# Reshaping a minibinder's interface with an anti-sigma regulatory factor

The starting design was a helical minibinder of 78 residues, set against a mostly helical surface of an anti-sigma regulatory factor from Methylopumilus.

Target sequence: MGLNNMNALKINLTKNISDLTILVTKLEQFFQENNTPSISMPMTLILEELYTNTITHGASDGRDVFIEINLGIDKDELIMTYKDNGIPFNVLELPEPDLNASIENREVGGLGVHYVKALTDSVEYEYVEKHNVLKMKKKLSG

Starting binder: MSLLERADSAIAFVKSNGIAQEEVMKALKELRSKAAKGEPTEKALKKAVKAVMKAMKKSGGDKEKQILYLMVIKMLNA

Structure prediction before any mutation:
């Protein structure tokens, strides 16, 4: 099966925090080329939170960490996959946050999975071949 | 990201997610205007964050809207 007709992007990141600049640049280019530049920033901020979680918690045992992010647009649907080799962790099982405390303290970070649930139409998690895989889908409306 | 880009992104985000309350839009557009003209923006940015915070508190426990407004604040502070 060929993926050449899906307008696809693959980004590989390491524990080097400067890699986030590459993420920002590549997502801006990707969404601009696909005529949806307005969603670039919220998607980038979500991915940055997921990346930060992997670096700070998924690598807590000292392992070398590798992150692979795949984006594809098929017709009007964005598919984003976030894959890391960190400690097994299903982010979808996190308890609901105390949003009153977040609102009161203006705490906007640490809500990564909750941003995903609010901004995407579906999200699935699996742990396969020693990787955490989070697959997100969003219908792009014109 | 420049403040102009952040303001543009925030405006598009609130419109597309149905959270473009009048006072939020007014504050975001004022911020965008000052950023585009190269005028001082610190006061307008604080005003925009305050407008978003107020709208978020008025959403009355609608968790999805609250998370969307928190994303707007995250965009403005990025």
């Amino acid at each position: 099966m060929g993926l050449n007709n899906m307008n696809a992007l693959k980004i590989n990141l390491t524990k080097n925090i400067s890699d986030l600049t590459i993420l920002v640049t590549k997502l801006e280019q990707f969404f601009q080329e696909n005529n949806t530049p307005s969603i670039s920033m919220p998607m980038t901020l979500i991915l940055e939170e997921l990346y930060t979680n992997t670096i700070t918690h998924g690598a807590s045992d000292g392992r070398d960490v590798f992150i692979e992010i795949n984006l594809g647009i098929d017709k009007d649907e964005l598919i984003m996959t976030y894959k890391d080799n960190g400690i097994p962790f299903n982010v979808l099982e996190l308890p609901e946050p105390d949003l009153n405390a977040s609102i009161e303290n203006r705490e906007v970070g640490g809500l990564g999975v909750h941003y995903v649930k609010a901004l995407t139409d579906s999200v699935e998690y699996e742990y396969v071949e020693k990787h955490n895989v989070l697959k997100m889908k969003k219908k792009l409306s014109g | 990201m420049s403040l102009l880009e952040r303001a543009d992104s925030a405006i598009a985000f609130v419109k597309s997610n149905g959270i473009a309350q009048e006072e939020v839009m007014k504050a975001l557009k004022e911020l965008r205007s000052k950023a585009a003209k190269g005028e001082p923006t610190e006061k307008a940015l604080k005003k925009a964050v305050k407008a978003v915070m107020k709208a978020m508190k008025k959403s009355g426990g609608d968790k999805e809207k609250q998370i969307l407004y928190l994303m707007v604040i995250k965009m403005l502070n990025a």

All structures and binding effects described here were computed, not measured.

The binder's helix 4 supplied most of the interface. Its I67, L68, M71 and M75 covered a largely nonpolar target surface that included M41, P42, L45, Y115 and L119. On either side, binder K63 and K74 formed salt bridges with target E96 and E49, respectively. Helix 3 leaned on target I103, while helix 1 lay against target M41, P42 and L119.

Each step made one replacement in the current lead, the best design up to that point, and was judged against it.

## Along helix 4

The first step, M to V at position 75, left predicted binding essentially unchanged. Methionine had touched target M41, P42 and L45, whereas the shorter valine reached only M41. The extra reach seemed to matter little, and the starting design remained the current lead.

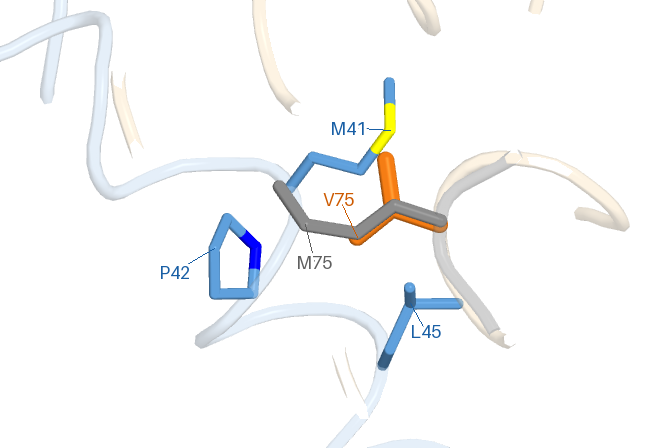
M to V at binder position 75, with the old side chain in gray, the new one in orange, and target M41, P42 and L45 in blue. These views use one predicted model apiece and draw its polar contacts as dashes; only those that persist from model to model count as bonds in the text.

With Q to W at position 66, predicted binding was greatly reduced. Glutamine had rested against target I103, but the variant could not be placed reliably on the target. The bulky ring may have been hard to accommodate, though there were no dependable contacts to confirm this. Glutamine stayed.

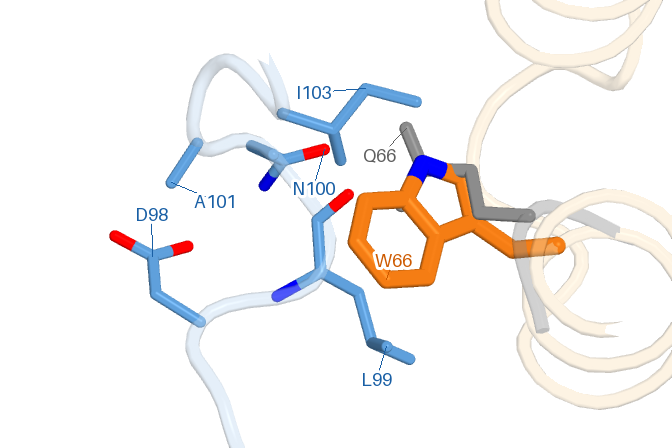
Q to W at binder position 66, shown with target L99, I103 and nearby residues.

Replacing E with R at position 64 greatly improved predicted binding. Glutamate had only grazed target A118. Arginine lay against that residue and donated a hydrogen bond to its backbone, and binder L68 also gained contact with it. A long, positive side chain plausibly suited this spot better than an acid, since backbone carbonyl oxygens carry a partial negative charge. This variant became the current lead.

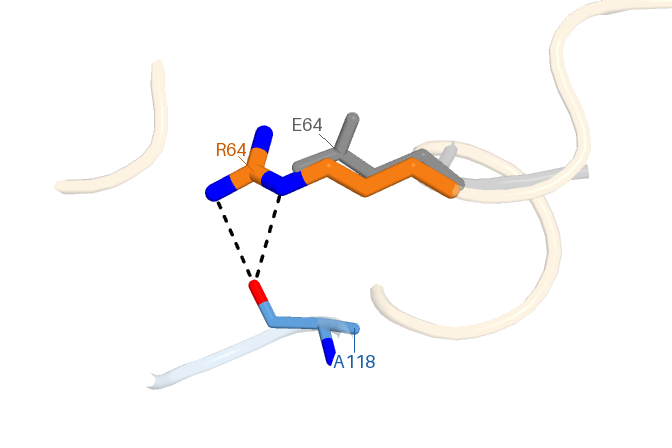
E to R at binder position 64, beside target A118.

Next came M to V at position 71, which sharply reduced predicted binding. Methionine had sat among target P42, L45 and Y115; valine kept L45 and Y115 but traded P42 for L119. Contacts shifted elsewhere too, with binder R6 and S9 losing target M41. A short, branched side chain probably filled this hydrophobic space poorly, and methionine was retained.

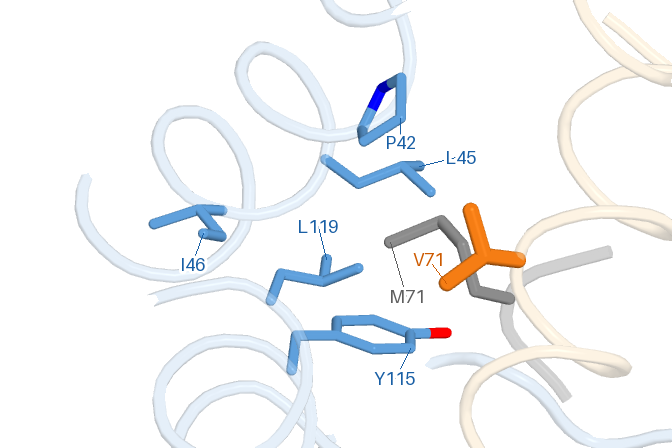
M to V at binder position 71, among target P42, L45, I46, Y115 and L119.

Predicted binding was reduced by R to G at position 64. Without a side chain, the position lost both its hydrogen bond and its packing with target A118. That loss was a likely cause, perhaps along with glycine's tendency to destabilize helices. The current lead kept arginine.

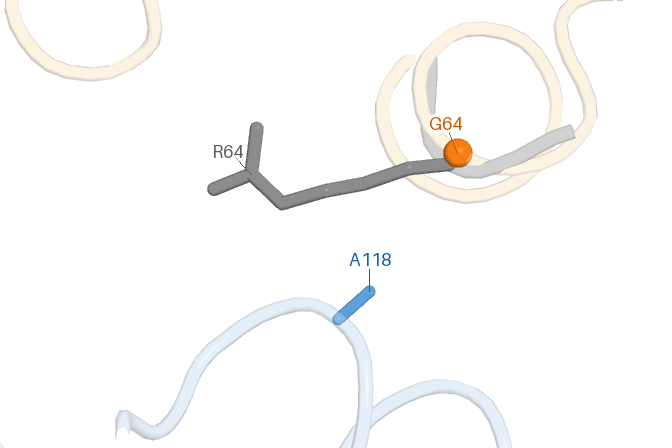
R to G at binder position 64, next to target A118.

## Helices 1 and 3 and the N-terminus

The step from F to N at position 13 brought a large reduction in predicted binding. The phenylalanine ring on helix 1 had covered target P42 and L119, and with asparagine no trustworthy bound arrangement emerged. A small polar amide was presumably a poor substitute against these nonpolar residues. The replacement was dropped.

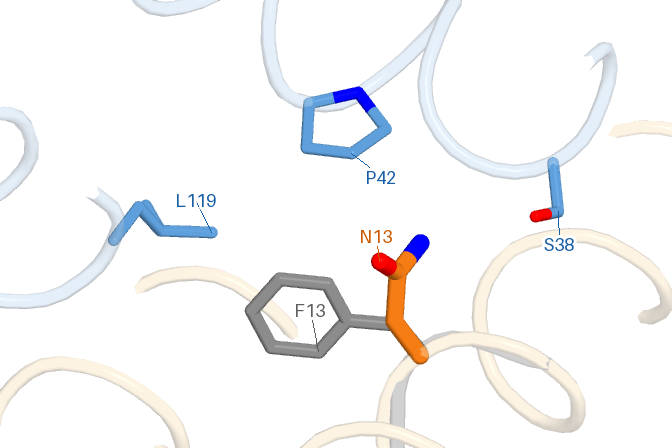
F to N at binder position 13, overlaid on the earlier design's pose, with target S38, P42 and L119.

On helix 3, M to R at position 53 improved predicted binding and was carried forward. Methionine had touched target I103, while arginine formed a hydrogen bond to the backbone of target S102. The gain need not have come from that bond, because the replacement also put a charged, water-compatible side chain where a greasy one had been.

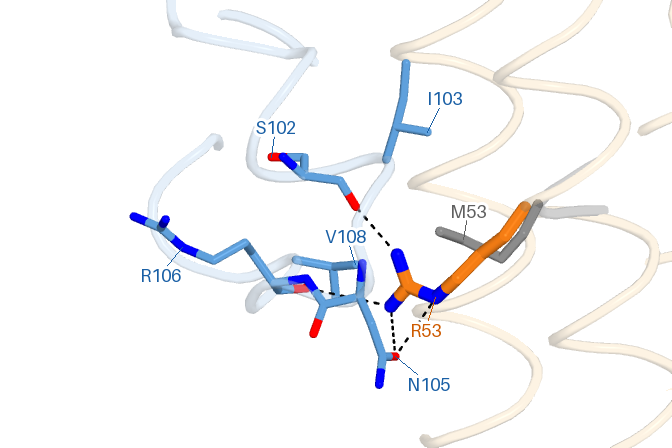
M to R at binder position 53, near target S102, I103 and R106.

Predicted binding was about the same after M to K at position 1. Lysine preserved the contact with target M41 and added a salt bridge to target E28. Such a pair on a loose chain end may earn little, as both charges are already well solvated by water. The current lead kept methionine.

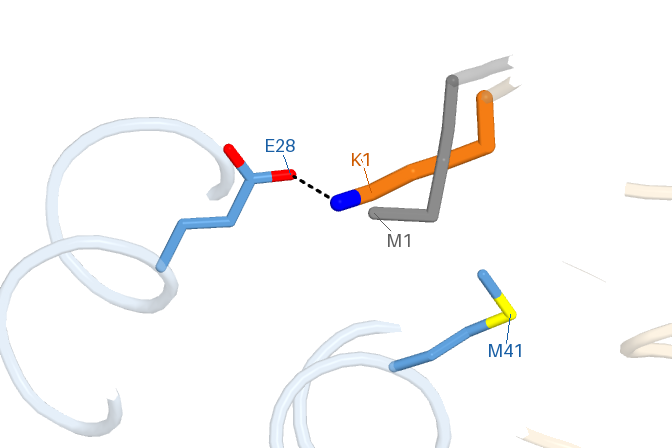
M to K at binder position 1, with target E28 and M41.

Reversing a charge, R to E at position 53, left predicted binding effectively unchanged. Glutamate gave up the hydrogen bond to target S102 and made no lasting contact of its own. The contacts therefore did not explain arginine's earlier advantage over methionine; perhaps the position simply favored a polar residue of either charge. Arginine stayed in place.

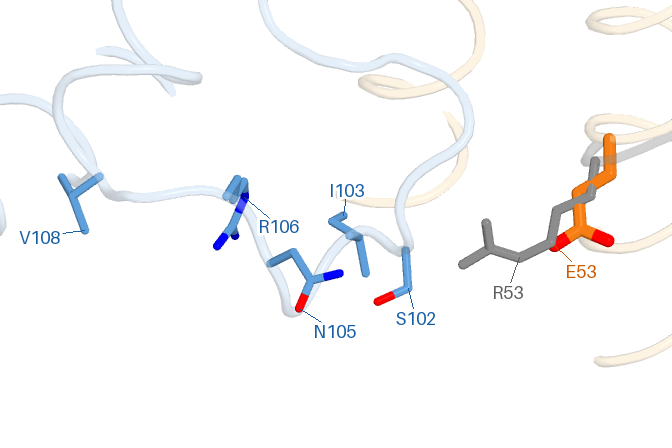
R to E at binder position 53, near target S102, I103 and R106.

## The hydrophobic patch and its rim

With M to F at position 71, predicted binding improved. Phenylalanine held methionine's contacts with target P42, L45 and Y115 and extended to I46 and L119. Its broad, rigid ring appeared to fill the nonpolar hollow more completely. Although binder R53 lost its bond to target S102 and binder L68 parted from target L119, this variant became the current lead.

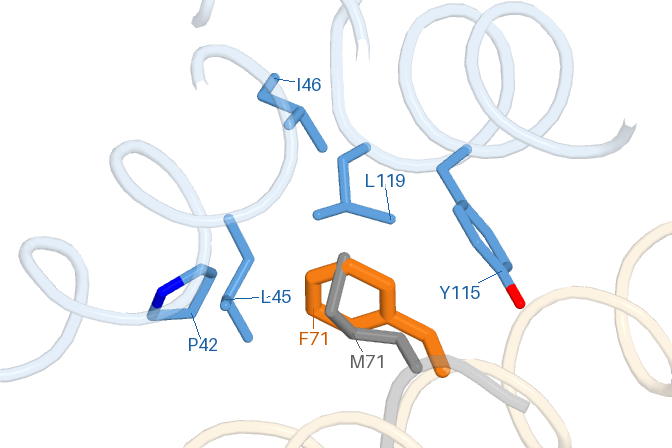
M to F at binder position 71, among target P42, L45, I46, Y115 and L119.

S to D at position 16 made no appreciable difference to predicted binding. Serine on helix 1 had lacked a consistent partner, and aspartate merely brushed target S38, suggesting a position too peripheral to contribute much. Binder R53 gained hydrogen bonds to the backbone of target S102 and I103, without evident benefit. The replacement was not kept.

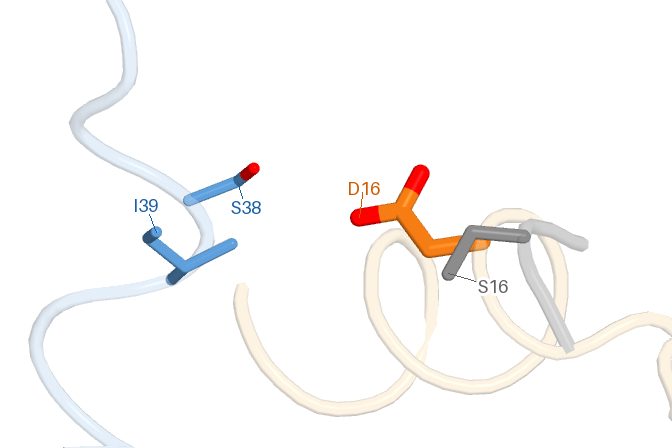
S to D at binder position 16, beside target S38 and I39.

After Q to I at position 66, predicted binding was practically unchanged. In the current lead, glutamine lay against target L99, and isoleucine touched both L99 and I103. A medium-sized hydrophobic residue thus seemed tolerated, but its added contact brought no clear reward, and glutamine remained.

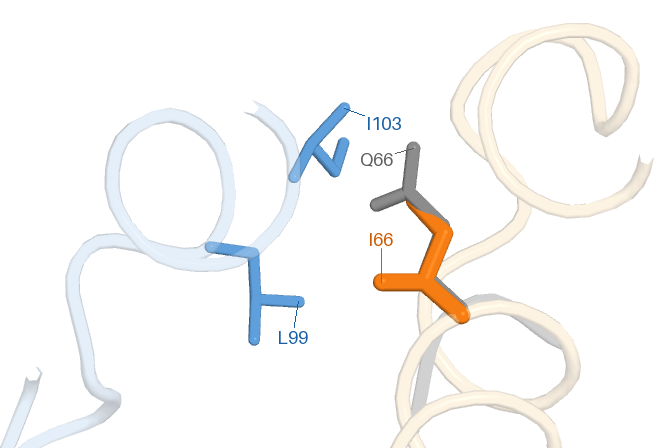
Q to I at binder position 66, with target L99 and I103.

Exchanging R for K at position 64 left predicted binding much as it was. Arginine's hydrogen bond to the backbone of target A118 gave way to simple packing against that residue. Read alongside glutamate and glycine, this suggested that length and positive charge mattered more than the particular bond. Arginine was retained.

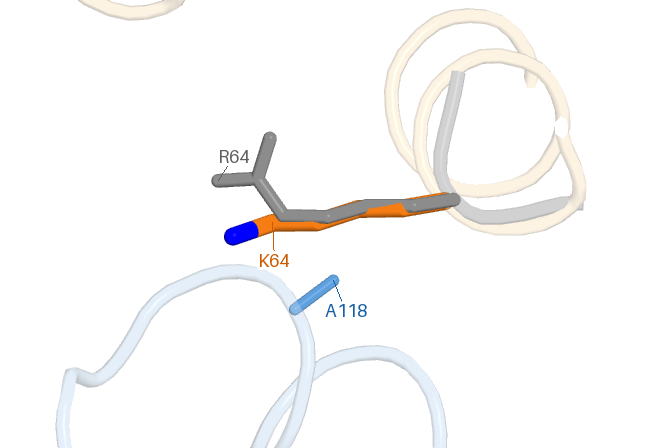
R to K at binder position 64, next to target A118.

F to A at position 71 greatly reduced predicted binding. Of the patch that the ring had covered, alanine reached only target Y115. Binder K74 also lost its packing against target E49 and Y115, and binder Q66 left target L99. Emptying the central hollow apparently loosened its surroundings, and the variant was set aside.

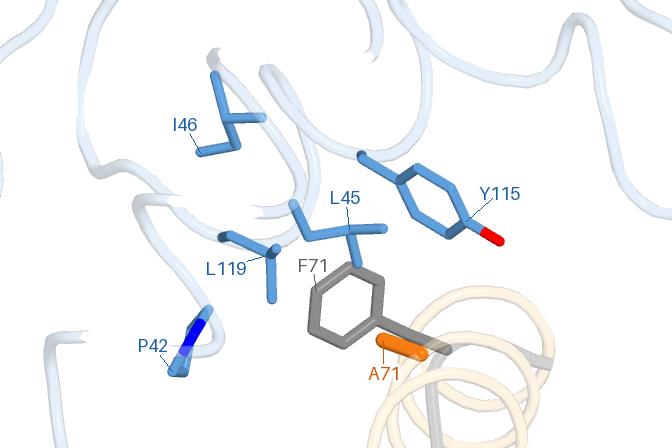
F to A at binder position 71, among target P42, L45, I46, Y115 and L119.

A large reduction in predicted binding followed F to V at position 71. Valine still touched target P42, L45, Y115 and L119, missing only I46. However, binder R6 and S9 lost target M41, and binder R64 lost its bond to target A118. Touching similar residues is not the same as filling the space between them, and the binder may have shifted to bring the small side chain within reach. Phenylalanine stayed.

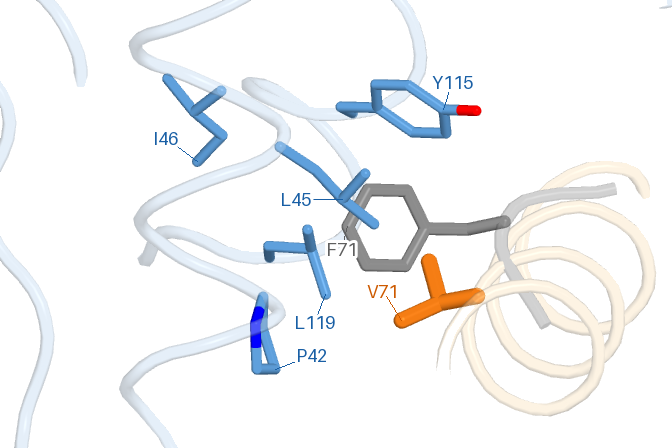
F to V at binder position 71, with target P42, L45, I46, Y115 and L119.

Made in the current lead, Q to W at position 66 reduced predicted binding and was not kept. Tryptophan added target I103 to glutamine's contact with L99, just as isoleucine had, so the contacts alone did not explain the loss. Excess bulk was a reasonable inference, since tryptophan had now fared poorly in two backgrounds.

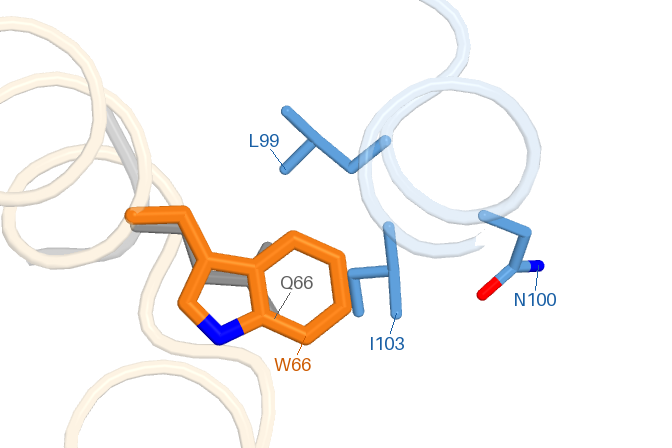
Q to W at binder position 66, near target L99, N100 and I103.

## The interface as a whole

The best design carried three replacements: E to R at position 64, M to R at position 53 and M to F at position 71. Its predicted binding was greatly improved over the start, and its interface was modelled with confidence.

Final binder: MSLLERADSAIAFVKSNGIAQEEVMKALKELRSKAAKGEPTEKALKKAVKAVRKAMKKSGGDKRKQILYLFVIKMLNA

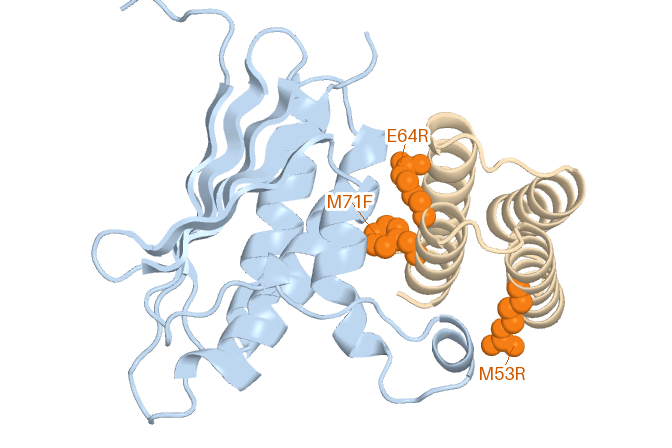
The final complex, with the target in pale blue, the binder in pale orange and the side chains that differ from the start as orange spheres.

Against this target, the predictions favored a well-filled hydrophobic center. Binder position 71 did best with phenylalanine, spanning target P42, L45, I46, Y115 and L119, with the ring of binder F13 covering the same patch from helix 1. At the rim, they favored arginine or lysine at position 64, within reach of target A118, and a residue of either charge over methionine at position 53. Binder I67 and the salt bridges from binder K63 and K74 were present in the final interface, but their importance was never tested.

The replacements tried at binder positions 1, 16 and 75 made little difference, and position 66 accepted glutamine or isoleucine. The choices to avoid, according to the predictions, were small side chains at position 71, asparagine in place of the ring at 13, glutamate or glycine at 64, and tryptophan at 66.